The starting design is a nanobody modelled against an FAD-binding oxidoreductase from Gammaproteobacteria. Its CDR1 and CDR2 lie mainly against target helices, while CDR3 reaches along the neighboring loops.

Target sequence: MTKLSHWLLLMLPLFAHGAELRPFTTDGCSLFPDGTLTNSVKWQHCCISHDLAYWQGGTQTQRDAADAALAQCVRDLDEPAIATLMHIGVQLGGGPLYPTWYRWGYGWPYARSYGALTIDEQQQVQKRLAELVPDSLSSDPSDKERP

Starting nanobody: EVQLVESGGGVVQPGGSLRLSCAASGFTYSNYFSYWYRQAAGIERELIASIFSDGTTYYVDSVKGRFTISRDNSENTMYLQMNSLRAEDTGLYYCARLEGSRGGKLTSGGGNRAYWGQGTLVTVSS

Here is the predicted structure of the unmutated complex.
């Protein structure tokens, strides 16, 4: 029952509270262009959808599905060479074992491996997505009638 | 140019149903995060339903089980099916899409720019 026990007791509450999902964020594609010179955001939405899956994390089967869906999204834009390049890139670089900002499961604290989300973790995902809302103070100059 | 146009509003009795449509140009719904909001007189707009790029949906508690958000990518149109309508559902209904343009940043917790429609009026009265 020594100093080690007191240290361990202090750490247990921190670990229980430290498993908290960060807000969803995305800048589009990571380390890759979002489009062509003439359409600079051509496949940005494909990357945003991919980031939604990566932020949540989950099983390896789910990551493989997310990577395949990214490639298909880009192929549907008539960019099969880009789709293949992006698929290879995310398969090689997107794993959960490196502490990158774009890793599988990047919404959770590092070190997190593959695994199905618990019910509590699924509830955290839903809460964060419910908070992903438009700014009521949007000032888009092309919209004259914004409430 | 991104445009959103709502339609399908009208007058309906309590317990009735309406289906709202949000027709979009300049983007595809399957690729963006989209929303239905409503605004009653003298109240701020409130979120009622969301649909995300992966098809995941969210509903506020007051409409769960009565309202259904969906989309039809072939028509580039989002829908809100409203059943079991109540007087408190009366208001101006808006669709919105989060902006994912260059320089824009999407984050939960706010600060996200959006495109808004002009609204369609729903009146629930006996």
């Amino acid at each position: 029952m020594t100093k080690l026990s007191h240290w361990l007791l202090l750490m247990l509450p921190l670990f229980a509270h430290g498993a908290e999902l960060r807000p969803f964020t995305t800048d589009g594609c990571s380390l890759f262009p979002d489009g062509t010179l003439t359409n600079s955001v051509k496949w940005q939405h494909c990357c945003i959808s991919h980031d939604l899956a990566y932020w949540q994390g989950g099983t390896q089967t789910q990551r493989d599905a997310a990577d395949a869906a990214l490639a298909q999204c880009v192929r549907d834009l008539d960019e099969p060479a880009i789709a293949t390049l992006m698929h290879i890139g995310v398969q090689l670089g997107g794993g959960p074992l490196y502490p990158t900002w774009y890793r599988w499961g990047y919404g959770w604290p590092y070190a997190r491996s593959y695994g199905a989300l618990t019910i509590d973790e699924q509830q955290q995902v839903q809460k964060r997505l419910a908070e992903l809302v438009p700014d009521s103070l949007s000032s888009d100059p092309s919209d004259k009638e914004r409430p | 140019e991104v445009q959103l146009v709502e339609s399908g509003g009208g007058v309906v009795q309590p317990g009735g149903s309406l289906r709202l449509s949000c027709a979009a140009s300049g983007f595809t719904y399957s690729n963006y995060f989209s929303y239905w909001y409503r605004q009653a007189a003298g109240i701020e707009r409130e979120l009622i339903a969301s649909i995300f790029s992966d098809g995941t949906t969210y509903y506020v508690d007051s409409v769960k089980g009565r309202f259904t958000i969906s989309r039809d990518n072939s028509e580039n149109t989002m829908y809100l099916q409203m059943n079991s309508l109540r007087a408190e559902d009366t208001g101006l209904y808006y669709c919105a899409r989060l902006e994912g343009s260059r320089g824009g940043k999407l984050t939960s917790g706010g600060g996200n720019r959006a495109y808004w429609g002009q609204g369609t009026l729903v009146t629930v009265s006996s």

Numbering is sequential along each chain and follows no antibody scheme. Binder F33 sits in a hydrophobic patch formed by target F24, I48, L52 and L132, and binder Y35, Y37, L98, A114 and W116 gather around target P134. In CDR3, L106, S108, G109 and N112 hydrogen-bond to the target's backbone. All structures and binding outcomes here are computer predictions, not measurements. Each trial edits the incumbent, the best design so far.

## Trial 1

Changing F to Y at position 52, S to N at 53 and S to D at 108 is expected to reduce affinity sharply. In the incumbent, F52 rests against target L129 and L132, while S53 and S108 hydrogen-bond to target S49 and F24, respectively. The variant cannot be placed reliably, so the fate of these contacts is unknown.

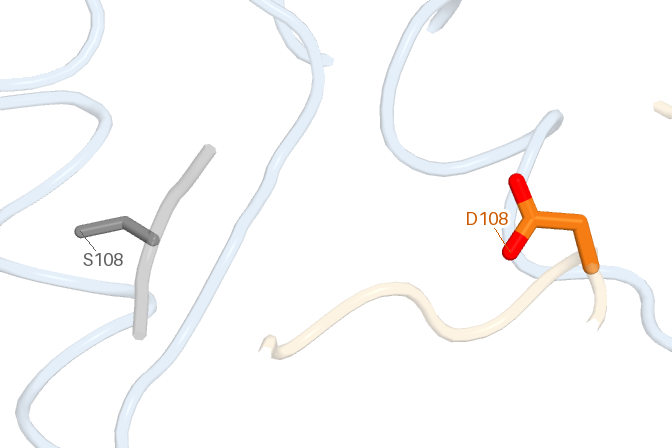
S to D at binder position 108, with the old binder laid onto the new pose: the old side chain is gray and the new one orange, while target residues, blue in other close-ups, are too distant to draw. Only one of the repeated predictions is pictured each time, with dashes for its possible hydrogen bonds; the text goes by what most predictions agree on, which may be fewer bonds.

## Trial 2

With S to N at position 101, R to T at 102 and T to W at 107, the modelled interface deteriorates severely. Of the original residues, only T107 reaches the target, grazing its F24, T25 and L132. Tryptophan may crowd this stretch, but there is no dependable pose to confirm it.

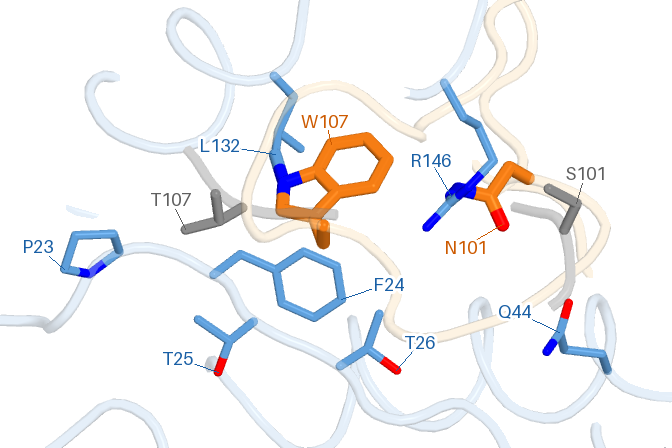
T to W at binder position 107 and S to N at 101, with target residues including F24, T25, Q44 and L132.

## Trial 3

The combination of S to M at position 34, T to D at 107 and G to K at 110 is computed to be unfavorable. None of the new residues holds a target contact. The binder shifts, separating its L98 from target L132 and its L106 from target I48, and this loss of hydrophobic packing may explain the result.

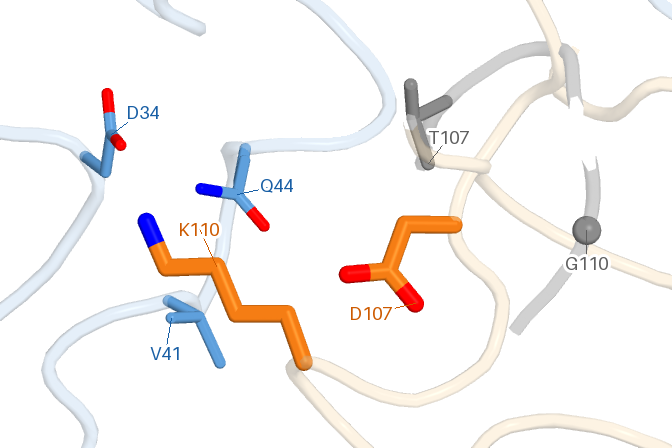
T to D at binder position 107 and G to K at 110, overlaid in the new pose with target D34, V41 and Q44.

## Trial 4

Editing F to Q at position 33, R to N at 102 and N to S at 112 is computed to be strongly unfavorable. Polar glutamine plausibly suits the hydrophobic patch poorly, and serine may be too short to reproduce the bond from binder N112 to the backbone of target V133. The new pose is too uncertain to test either idea.

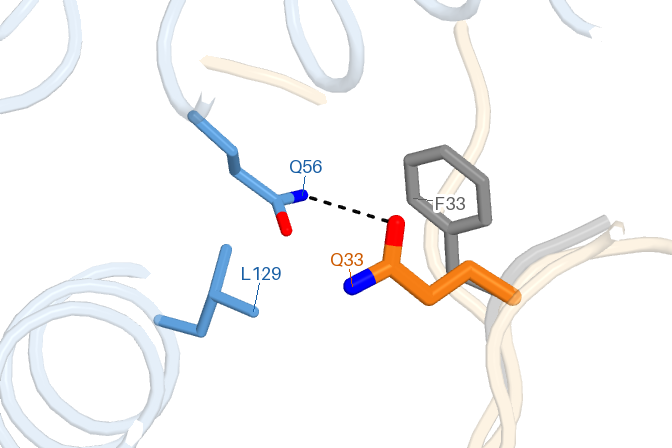
F to Q at binder position 33, overlaid in the new pose with target Q56 and L129.

## Trial 5

The edits are S to R at position 30, S to I at 108 and N to Q at 112, and the modelled interface deteriorates greatly. Binder S108 and N112 both use their side chains to bond to the target's backbone. Isoleucine lacks the hydroxyl and glutamine moves the amide outward, which could loosen CDR3, although no trustworthy pose emerges.

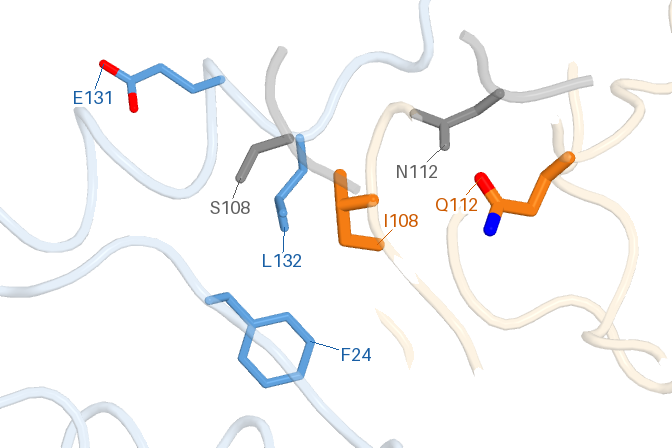
S to I at binder position 108 and N to Q at 112, overlaid in the new pose with target F24, E131 and L132.

## Trial 6

Changing T to S at position 56, Y to I at 58 and K to R at 105 is expected to enhance affinity greatly. Where binder Y58 meets only target A130, I58 lies along Q126, L129 and A130, suggesting that a branched aliphatic side chain fits this helix well. Binder K105 only brushes target T26 and D27, whereas R105 forms a salt bridge with that aspartate.

Binder S56 stays peripheral, and as the pose shifts, the backbone of binder S101 gains a hydrogen bond to target Q44. No single edit can be credited, and all three pass into the new incumbent.

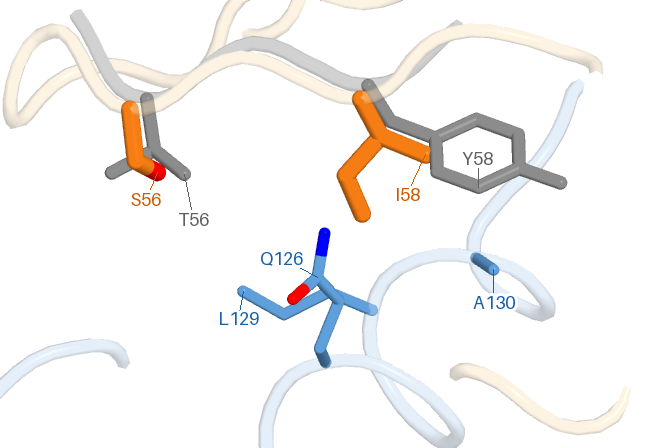
Y to I at binder position 58 and T to S at 56, with target Q126, L129 and A130.

## Trial 7

Together, F to I at position 33, S to M at 34 and S to P at 108 are computed to be highly unfavorable. Of the hydrophobic patch, binder I33 retains only a faint contact with target L132. Proline has neither a hydroxyl nor a backbone NH, and the hydrogen bonds to target F24 disappear. In the shifted pose, binder Y35 and F52 also lose their packing against target L132.

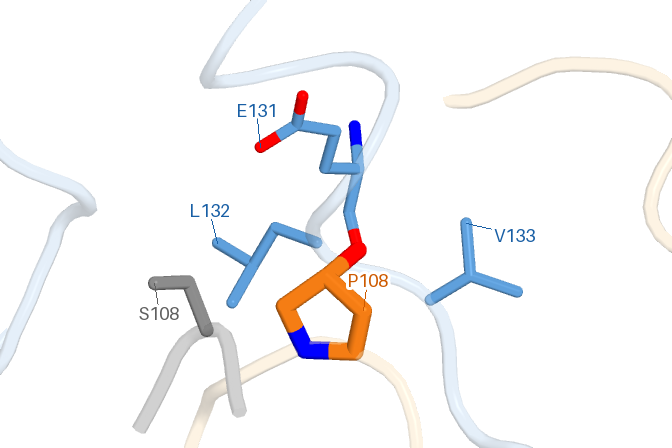
S to P at binder position 108, overlaid in the new pose with target E131, L132 and V133.

## Trial 8

After Y to S at position 29, S to M at 34 and S to P at 108, the modelled interface deteriorates sharply. Binder positions 29 and 34 make no lasting contact before or after, while position 108 gives up its bonds to target F24. The binder moves, its Y35 releasing target L132 and its L98 leaving target P134, so the damage appears to spread beyond the edited sites.

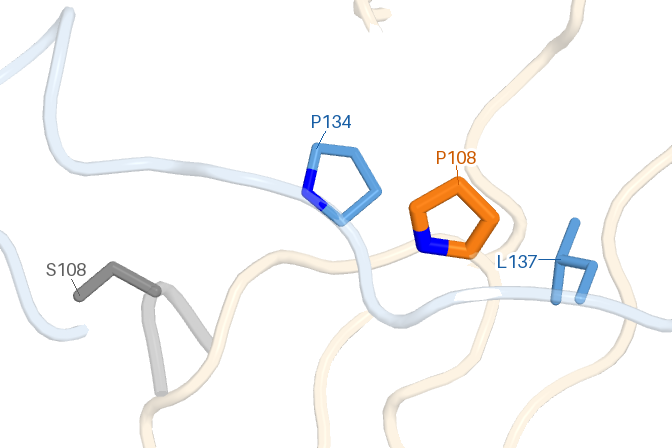
S to P at binder position 108, overlaid in the new pose with target P134 and L137.

## Trial 9

Introducing G to L at position 111, A to K at 114 and Y to R at 115 is expected to reduce affinity greatly. The incumbent's small A114 sits against target P134, and its G111 and Y115 skim target D135 and K144. Added bulk and positive charge may fit poorly here, but the variant has no reliable pose to inspect.

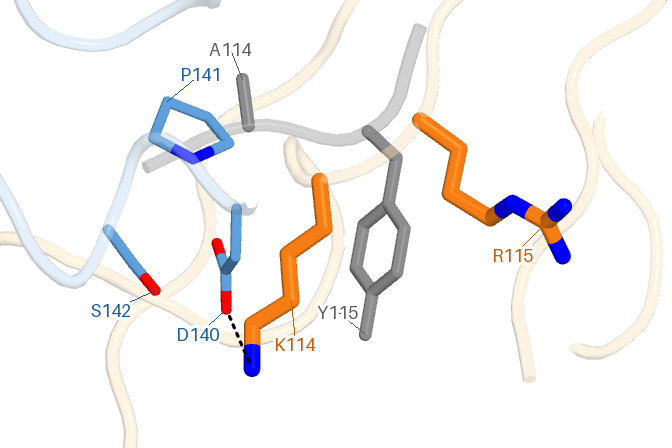
Y to R at binder position 115 and A to K at 114, overlaid in the new pose with target D140, P141 and S142.

## Trial 10

The set of S to K at position 101, R to N at 113 and Y to D at 115 is computed to be very unfavorable. Beforehand, binder S101 bonds to target Q44 through its backbone, and the other two make only glancing contacts. With the new placement uncertain, these contacts do not explain so large a loss.

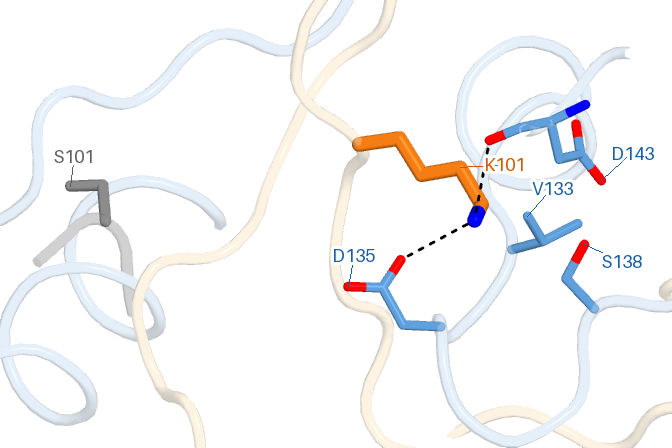
S to K at binder position 101, overlaid in the new pose with target V133, D135, S138 and D143.

## Trial 11

With Y to L at position 32, E to I at 99 and G to Y at 104, the modelled interface deteriorates markedly. Binder L32 preserves the contact with target H45, and both it and binder Y104 now reach target I48. The pose shifts, but the contacts offer no clear cause.

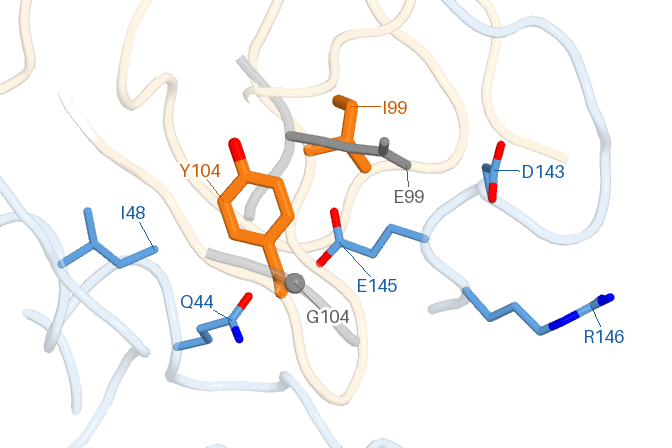
G to Y at binder position 104 and E to I at 99, with target residues including Q44, I48 and D143.

## Trial 12

Editing Y to W at position 35, L to V at 98 and S to N at 108 is expected to reduce affinity steeply. Binder W35 stays against target V133 and P134 but lacks tyrosine's hydrogen bond to target L132. The shorter V98 loses its target contacts, and binder residues 106 and 108 no longer bond to target T26 and F24. Several anchors seem to give way together as the pose shifts.

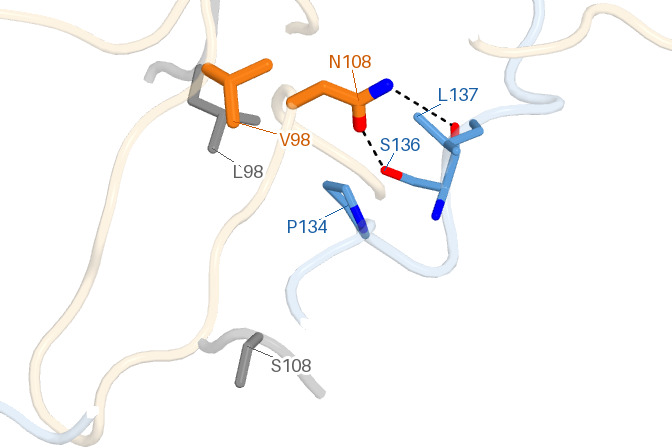
S to N at binder position 108 and L to V at 98, overlaid in the new pose with target P134, S136 and L137.

## Trial 13

Combining N to S at position 31, G to N at 111 and R to Y at 113 is computed to be strongly unfavorable. All three original residues are marginal to the interface. The binder now docks differently, with its Y113 on target F24, I48 and L132. The new ring may compete for the patch that F33 occupies in the incumbent.

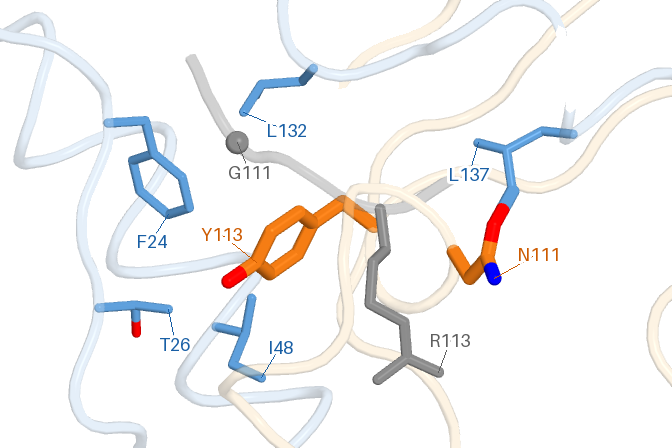
R to Y at binder position 113 and G to N at 111, overlaid in the new pose with target residues including F24, I48 and L132.

## Trial 14

The edits are Y to I at position 32, S to N at 108 and Y to L at 115, and the modelled interface deteriorates. Binder residue 32 moves from target H45 to C73, and binder N31 picks up target A69 and Q72. Such gains apparently fail to offset the losses: binder N108 disengages, F33 leaves target I48, and Y35 loses its packing against target L132 and V133.

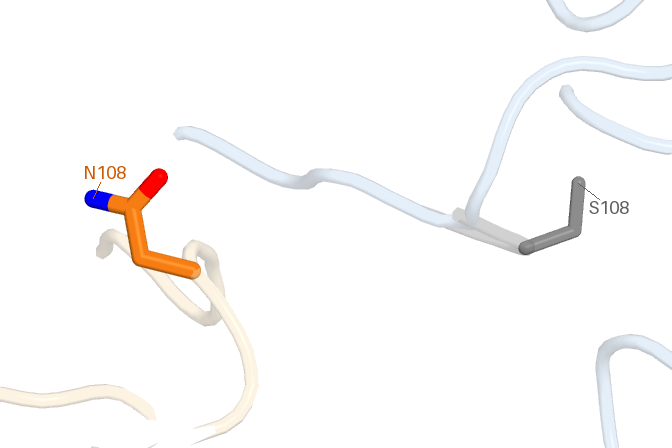
S to N at binder position 108, overlaid in the new pose with no target residue near enough to draw.

## Trial 15

Changing F to I at position 33, G to P at 100 and S to P at 108 is expected to enhance affinity. Binder I33 keeps only target L52, but P100 now covers target I48, which glycine scarcely reaches. Binder P108 and Y35 lose their bonds to the target's backbone. In exchange, the shifted pose lets binder N31 hydrogen-bond to target S49 and D76, and the backbone of binder L47 to target Q126.

Trial 7 makes the same edits at 33 and 108, so the reversal could reflect adding P100, keeping S34, or both. All three edits are retained.

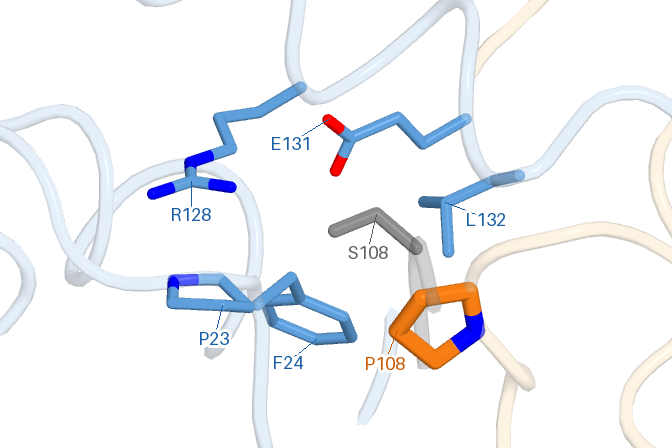
S to P at binder position 108, with target P23, F24, R128, E131 and L132.

## The resulting design

The best design overall carries the edits of trials 6 and 15, and its modelled interface improves greatly on the start.

Final nanobody: EVQLVESGGGVVQPGGSLRLSCAASGFTYSNYISYWYRQAAGIERELIASIFSDGSTIYVDSVKGRFTISRDNSENTMYLQMNSLRAEDTGLYYCARLEPSRGGRLTPGGGNRAYWGQGTLVTVSS

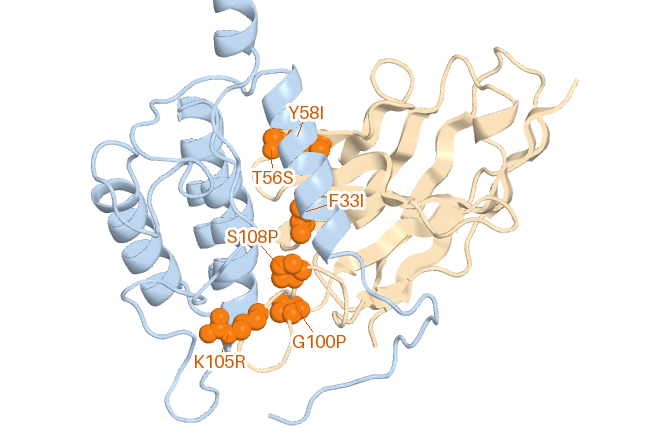
The final complex, with the target pale blue, the binder pale orange and side chains that differ from the start as orange spheres.

The predictions favor nonpolar side chains against the target's helices: binder I58 along target V125 and L129, F52 on target L52 and L129, and I33 with P100 over target L52 and I48. Binder L98, A114 and W116 supply similar cover for target P134. Hydrogen-bonding residues surround this core, pairing binder N31, S56, D61 and K64 with target D76, Q56, Q123 and Q122, respectively, while binder G109 and N112 hold the target's backbone at E131 and L132. Binder R105 remains, but its salt bridge is not among the final contacts.

Because edits are tested in groups, what to avoid is less certain. The predictions disfavor designs with glutamine at binder position 33, methionine at 34, a shortened side chain at 98, or replacements across 111 to 115. They favor serine at 108 in every setting tried except the one with I33, P100 and P108, where new helix contacts appear to compensate for its lost hydrogen bonds.